User: A tyrosine sits in a loop at this site on the DUF4258 domain-containing protein from Methanomicrobia, near several charged residues. How do mutations in an antibody Fv against it fare?
Target: MVMIEYYKHAEDQIKERMIRKEEVEMTIKNPIEVVNGRDDRKIAHKVFDDKVLRVIYEKEDDKIIVVSAYRTNPRRYSRR
Starting Fv: VH: EVQLVESGGGLVQPGGSLRLSCAASGFTFSNKNYSWVRQAPGKGLEWVSLIRRSGSTNYADSVKGRFIISRDNSKNTLYLQMNSLRAEDTAVYYCARMGFSHSMSVWGQGTTVTVSS VL: DIQLTQSPSFLSASVGDRVTITCRASQGEDTYDAWYQQKPGKAPKLLIYGTNIPKSGVPSRFSGSGSGTEFKLTISSLQPEDFATYYCQQYSMSRTFTFGQGTRLEIK

This is the structural model for those sequences.
């Protein structure tokens, strides 16, 4: 089982942005896409209703620490 | 047991060259990032260089153009080629495995480089 | 580039004291702070990463805090084995790493 933890900043962002931890964890576990971010970070995407949840995290072995999360416009990630 | 072991230090004249090695064991070498960090006698820690699992690298300004970090995943070994050595390069050199948040989670014991005129 | 200045550079304290070491960055980059302990003749050991997350096996008396340009390492009840030199470290958006100049902690 992958352990998912949160940096304090990420917890504050999730609360401020009205993002549920369940949505963050669903995005990490079953993303529509995972891309590489800056500085060896991973970025997972998942669609919820009319928005894309974008989760930035660091991964080492069985541990994941969430760096940030925010919603964005699905047009950027639409596939034809 | 997770372990990093440096070797290749020694006494060298200014303008000379040395190659340091860092042998890794107890973990998967190829999927980690690594740094070299040095410490001059009686002084603090100074970061030298980073190599990522992708092979991309970064260097401190003080060594850029003179030092070359590299890795050989088939030998589980990290290298630092040091050229055009100067007296101020005299230090204990540590290799470190990078961890979360750009921290240095595992360190070797260090190898001593002395550049003496 | 970022410069990290630790204060104090030297600290003498008694067993049982609460000790705080401050790391101040010359500019804030929304980066994390890490703390290392180094005893004479030994390699550094990571204590705290991600500003406030203790590495596995680090005693609970060690804690980290801070944001922006000011970060702190606190030892809540100093023990004899805690005398050492402590370093803070950050990673810059220029993809370079910086250590503070160190804080030498001595037990009275």
């Amino acid at each position: 089982m992958v352990m998912i933890e949160y940096y304090k900043h990420a917890e504050d962002q999730i609360k401020e942005r009205m993002i549920r931890k369940e949505e963050v964890e669903m995005t990490i576990k079953n993303p529509i896409e995972v891309v590489n971010g800056r500085d060896d970070r991973k970025i997972a995407h998942k669609v919820f209703d009319d928005k894309v949840l974008r989760v930035i995290y660091e991964k080492e072995d069985d541990k994941i620490i969430v760096v940030s999360a925010y919603r964005t416009n699905p047009r950027r990630y639409s596939r034809r | 047991e997770v372990q990093l072991v440096e070797s290749g230090g020694g006494l060298v004249q200014p303008g000379g060259s040395l190659r340091l090695s860092c042998a890794a064991s107890g973990f998967t070498f190829s999927n980690k990032n690594y740094s070299w960090v040095r410490q001059a006698p009686g002084k603090g820690l100074e970061w030298v260089s980073l190599i990522r699992r992708s092979g991309s690298t970064n260097y401190a300004d003080s060594v850029k153009g003179r030092f070359i970090i590299s890795r050989d995943n088939s030998k589980n070994t990290l290298y630092l080629q040091m050229n055009s050595l100067r007296a101020e390069d005299t230090a204990v050199y540590y290799c470190a495995r990078m961890g979360f948040s750009h921290s240095m989670s595992v360190w070797g014991q260090g190898t001593t480089v002395t550049v003496s005129s | 580039d970022i410069q990290l200045t630790q204060s104090p550079s030297f600290l003498s304290a008694s067993v049982g004291d609460r000790v705080t070491i401050t790391c101040r960055a010359s500019q804030g980059e929304d980066t994390y702070d890490a703390w290392y302990q180094q005893k004479p003749g030994k390699a550094p050991k990571l204590l705290i990463y991600g500003t406030n997350i203790p590495k596995s096996g680090v005693p609970s008396r060690f804690s980290g805090s801070g944001s922006g340009t000011e970060f702190k390492l606190t030892i809540s009840s100093l023990q004899p084995e805690d005398f050492a030199t402590y370093y803070c470290q950050q990673y810059s958006m220029s993809r370079t790493f910086t250590f503070g100049q160190g804080t030498r902690l001595e037990i009275k």

Model: All structures and outcomes here come from prediction, with no binding measured. Each variant is compared with the template, the best design so far. Numbering runs sequentially along each chain.

User: What does heavy-chain Phe100Ile do in CDR-H3?

Model: Phe100 lies against target Glu58, Lys59, Glu60, Lys63 and Ile65. Predicted affinity is much lower with isoleucine, and no reliable binding mode emerges. A broad ring probably covers the hydrocarbon parts of these side chains better.

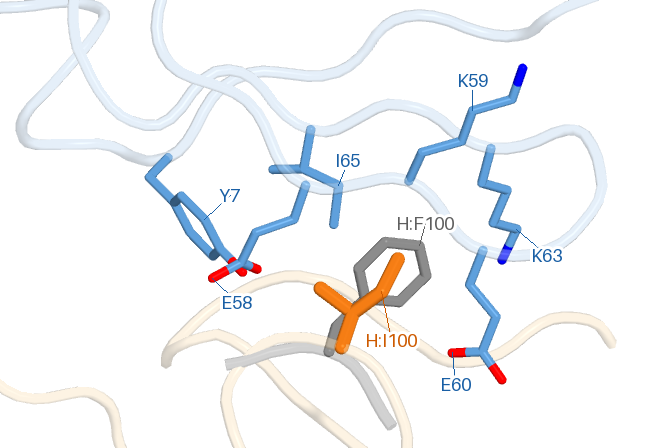
Heavy-chain Phe100Ile near target Glu58, Lys59, Glu60, Lys63 and Ile65, with the old side chain gray, the new one orange and target residues blue. Only one of the repeated predictions is pictured each time, with dashes for its possible hydrogen bonds; some don't hold up in repeat predictions, and the text doesn't count them.

User: And heavy-chain Arg52Ile with light-chain Tyr32Asn?

Model: Arg52 in CDR-H2 grazes target Asp40, while Tyr32 in CDR-L1 rests on the target's loop tyrosine, Tyr7. The pair underperforms badly in silico, leaving the Fv's placement uncertain. Losing the ring contact may matter, but the two effects cannot be separated.

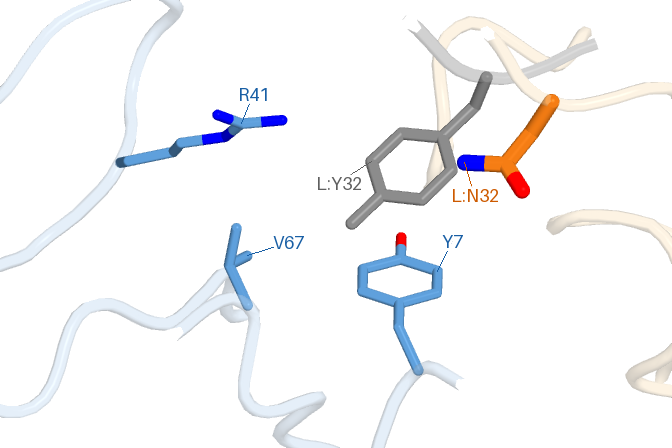
Light-chain Tyr32Asn with target Tyr7, Arg41 and Val67.

User: What about light-chain Ile53Arg in CDR-L2?

Model: Ile53 also touches target Tyr7. Predicted affinity is much higher, and this becomes the template. Arginine packs against target Tyr7 and Ile65, forms a salt bridge with Glu5 and hydrogen-bonds to the Tyr6 backbone. These gains apparently outweigh the like charge of nearby target Lys63.

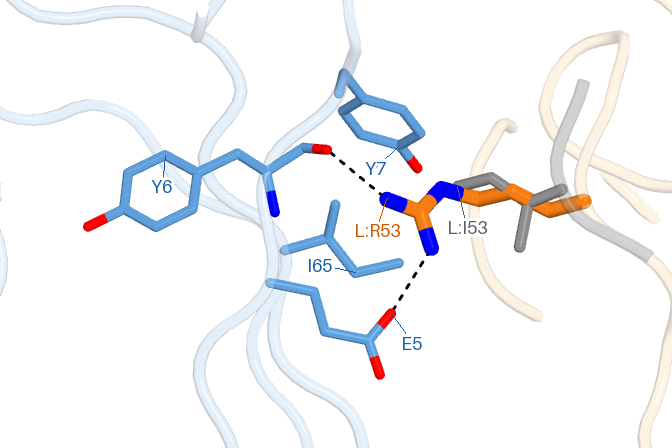
Light-chain Ile53Arg with target Glu5, Tyr6, Tyr7 and Ile65.

User: How does heavy-chain Phe100Asp with light-chain Tyr49Trp fare?

Model: Phe100 covers the target patch from Glu58 to Ile65, and framework Tyr49 hydrogen-bonds to target Lys63. The variant is predicted to destabilize the complex severely and has no dependable pose. Aspartate may be repelled by the target's glutamates, though tryptophan could contribute too.

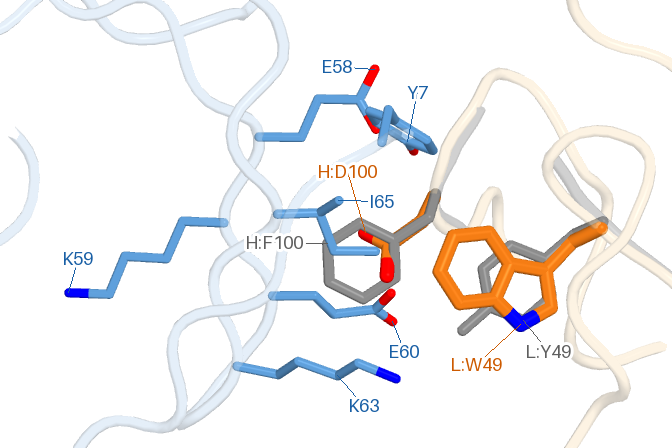
Heavy-chain Phe100Asp and light-chain Tyr49Trp, overlaid on the template's pose, with target Glu58, Glu60, Lys63 and Ile65.

User: What of heavy-chain Ser101Asn with light-chain Tyr32Lys?

Model: Ser101 in CDR-H3 hydrogen-bonds to target Tyr7 and, through its backbone, to Glu58; Tyr32 leans on Tyr7. Predicted affinity is far lower, and the model cannot place the Fv with confidence. Either mutation could disturb the fit around that target ring.

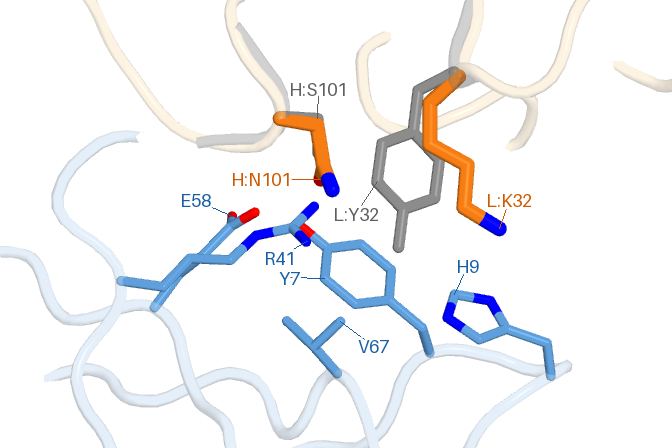
Heavy-chain Ser101Asn and light-chain Tyr32Lys, overlaid on the template's pose, with target Tyr7, His9 and Glu58.

User: And light-chain Arg95Tyr in CDR-L3?

Model: Arg95 forms a salt bridge with target Asp39 but lies near the positive Arg38. This variant underperforms in silico. Tyrosine only brushes both residues, suggesting the bridge is worth more than the repulsion costs.

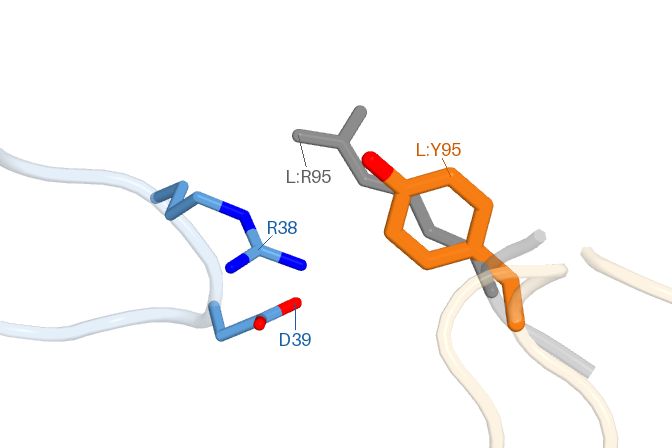
Light-chain Arg95Tyr with target Arg38 and Asp39.

User: What happens with light-chain Tyr32Asp alone?

Model: The mutation replaces a ring resting on target Tyr7, and predicted affinity is lower. Aspartate makes no lasting target contact. Heavy-chain Asn33, Arg53 and Ser105 gain contacts, while heavy-chain Lys32 loses its bridge to target Asp61. The missing ring is a likely cause of the decline.

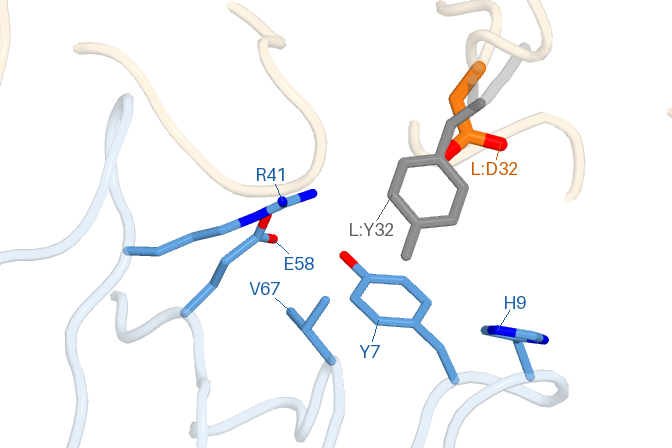
Light-chain Tyr32Asp with target Tyr7, His9 and Arg41.

User: How about heavy-chain Ser101Leu with light-chain Tyr91Ile?

Model: Ser101 bonds to target Tyr7 and Glu58, and Tyr91 in CDR-L3 packs against and hydrogen-bonds to target Asp39. Together the mutations are predicted to destabilize the complex greatly, with no trustworthy pose. Both remove a hydroxyl, which may be costly on so polar a surface.

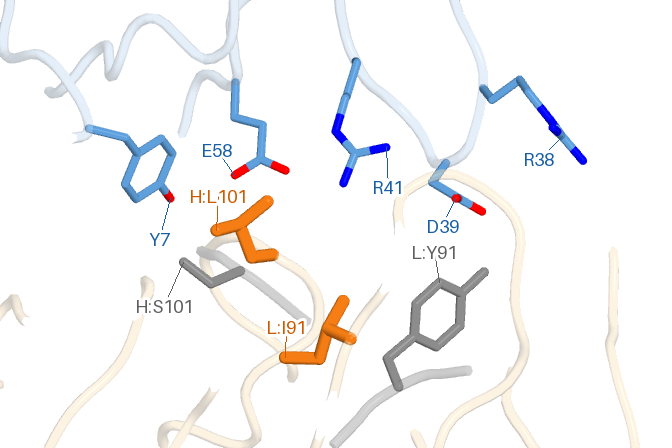
Heavy-chain Ser101Leu and light-chain Tyr91Ile with target Tyr7, Asp39 and Glu58.

User: What does light-chain Arg53Tyr do?

Model: This arginine engages target Glu5, Tyr6, Tyr7 and Ile65. Tyrosine underperforms by a wide margin in silico, and the binding mode is unresolved. Like the original isoleucine, it cannot form a salt bridge with Glu5, so charge and reach probably matter here.

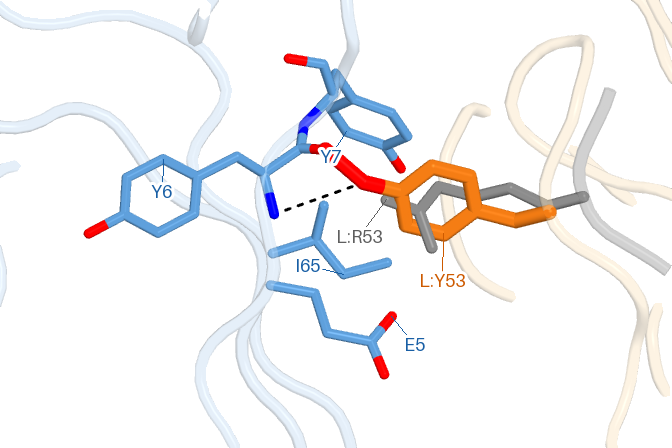
Light-chain Arg53Tyr with target Glu5, Tyr6, Tyr7 and Ile65.

User: And light-chain Gly50Phe in CDR-L2?

Model: Gly50 makes only glancing contact with target Tyr7. With phenylalanine, predicted affinity is much lower. The ring reaches target Glu5 and Ile65, but the Fv shifts. Heavy-chain Phe100 gains target Ile64, while heavy-chain Ser101 loses its bond to Glu58, heavy-chain His102 leaves Asp39, and light-chain Arg53 loses its bond to Tyr6. There seems to be too little room for a ring.

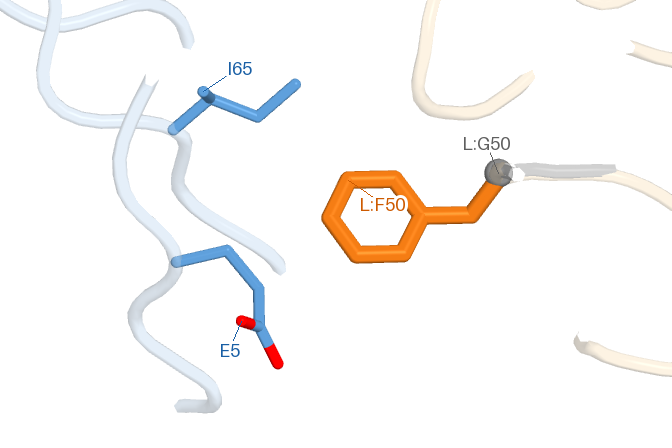
Light-chain Gly50Phe with target Glu5 and Ile65, the template overlaid on the new pose.

User: What about light-chain Tyr32Phe?

Model: Tyr32 sits against target Tyr7. Removing its hydroxyl is predicted to stabilize the complex, so this becomes the template. Phenylalanine keeps that contact, although heavy-chain Arg53 stops packing against target Asp40. The ring appears to be what counts, but the contacts do not explain the gain.

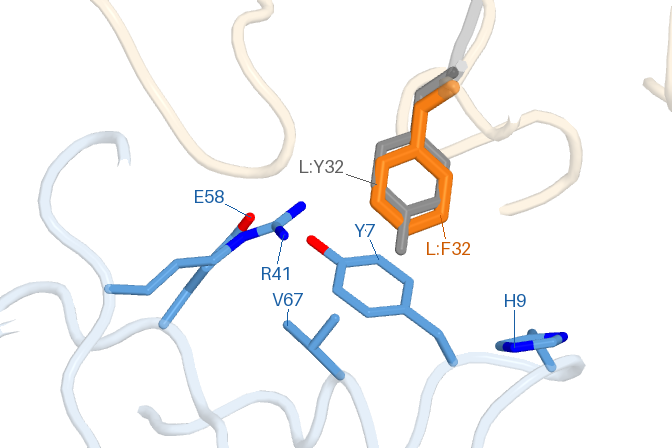
Light-chain Tyr32Phe with target Tyr7, His9 and Arg41.

User: How does light-chain Gly50Asn with light-chain Tyr91Lys fare?

Model: Gly50 skims target Tyr7, and Tyr91 contacts target Asp39. In silico the pair underperforms heavily and yields no convincing pose. Crowding at position 50 or loss of the tyrosine could be responsible.

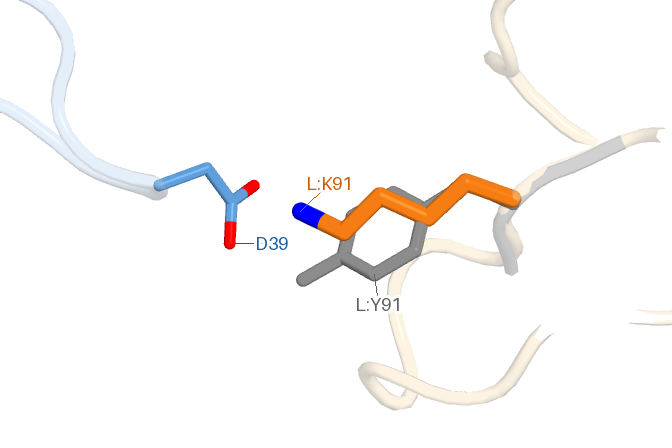
Light-chain Tyr91Lys, overlaid on the template's pose, with target Asp39.

User: And heavy-chain Gly99Lys in CDR-H3?

Model: Gly99 scarcely reaches target Glu60. Predicted affinity is far lower. Lysine does bridge to Glu60, and heavy-chain Arg53 and His102 gain contacts. However, heavy-chain Lys32 loses target Asp61, Phe100 loses Lys63, and Ser101 loses a backbone bond to Tyr7. The loop may need glycine's small size or flexibility.

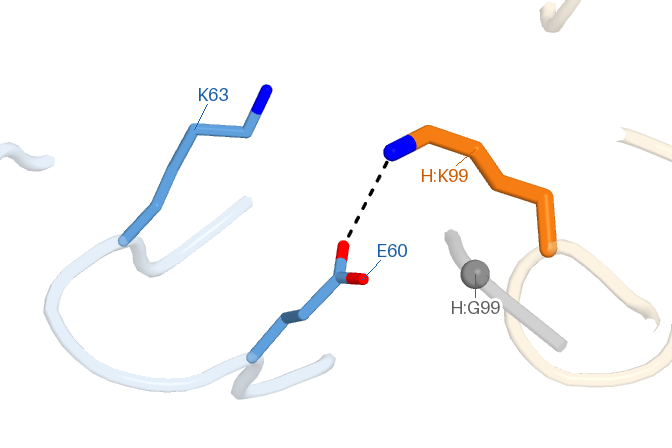
Heavy-chain Gly99Lys with target Glu60 and Lys63.

User: What of heavy-chain His102Trp with light-chain Met93Asp?

Model: His102 in CDR-H3 rests on target Asp39, and Met93 in CDR-L3 makes a backbone hydrogen bond to target Arg38. The variant outperforms the template in silico and replaces it. Tryptophan covers target Asp39 and Asp40 and bonds to the Asp39 backbone, while Asp93 just grazes Asp39. Heavy-chain Arg53 gains a bridge to Asp40, light-chain Tyr91 leaves Asp39, and light-chain Arg95 no longer crowds Arg38. The larger ring plausibly helps, though neither mutation is isolated.

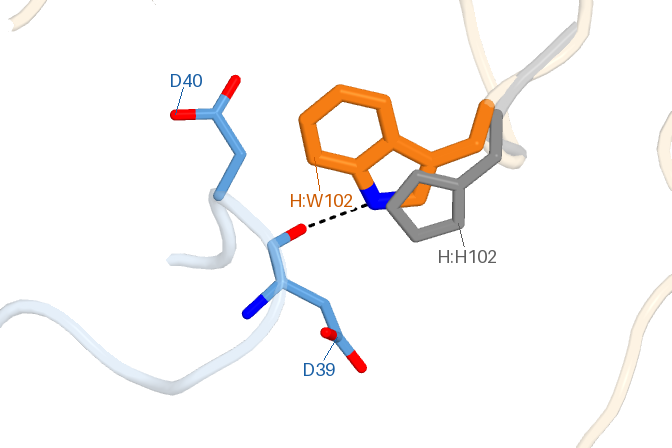
Heavy-chain His102Trp with target Asp39 and Asp40.

User: What about heavy-chain Lys32Arg with light-chain Asn52Thr?

Model: Lys32 in CDR-H1 lies against target Glu60 and bridges to Asp61; Asn52 in CDR-L2 brushes target Lys8. Predicted affinity is higher, and both mutations are kept. Arginine bridges to both acids, while threonine remains marginal. The broader charged group may explain the gain, but threonine's share is unknown.

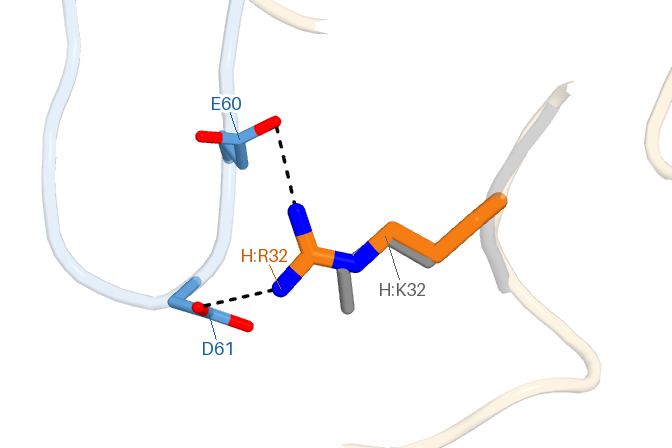
Heavy-chain Lys32Arg with target Glu60 and Asp61.

User: Which design is best overall?

Model: That variant, which far outperforms the start in silico and has a confidently modelled interface. It carries heavy-chain Lys32Arg and His102Trp, and light-chain Tyr32Phe, Asn52Thr, Ile53Arg and Met93Asp.
Final Fv: VH: EVQLVESGGGLVQPGGSLRLSCAASGFTFSNRNYSWVRQAPGKGLEWVSLIRRSGSTNYADSVKGRFIISRDNSKNTLYLQMNSLRAEDTAVYYCARMGFSWSMSVWGQGTTVTVSS VL: DIQLTQSPSFLSASVGDRVTITCRASQGEDTFDAWYQQKPGKAPKLLIYGTTRPKSGVPSRFSGSGSGTEFKLTISSLQPEDFATYYCQQYSDSRTFTFGQGTRLEIK

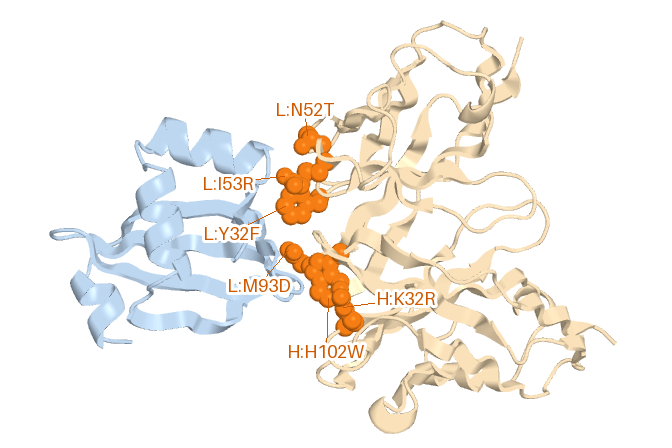
The final complex, with the target pale blue, the binder pale orange and side chains that differ from the start as orange spheres.

User: What does this target want from a binder?

Model: The predictions favor aromatic rings for packing and arginines facing the target's acids. Target Tyr7 is met by light-chain Phe32, heavy-chain Ser101 and light-chain Arg53, which also pairs with target Glu5 and gives the largest single gain. Heavy-chain Phe100 covers the patch around target Glu58 and Ile65, and heavy-chain Trp102 covers the Asp39 loop.

In the final model, heavy-chain Arg32 pairs with target Glu60 and Asp61, heavy-chain Arg53 with Asp40, and light-chain Asp93 with Arg38, though their individual contributions are untested.

The predictions argue against giving up the rings at heavy-chain 100 and light-chain 32, swapping the arginines at light-chain 53 or 95 for tyrosine, or putting large side chains in place of heavy-chain Gly99 and light-chain Gly50, where new contacts come at the expense of existing ones.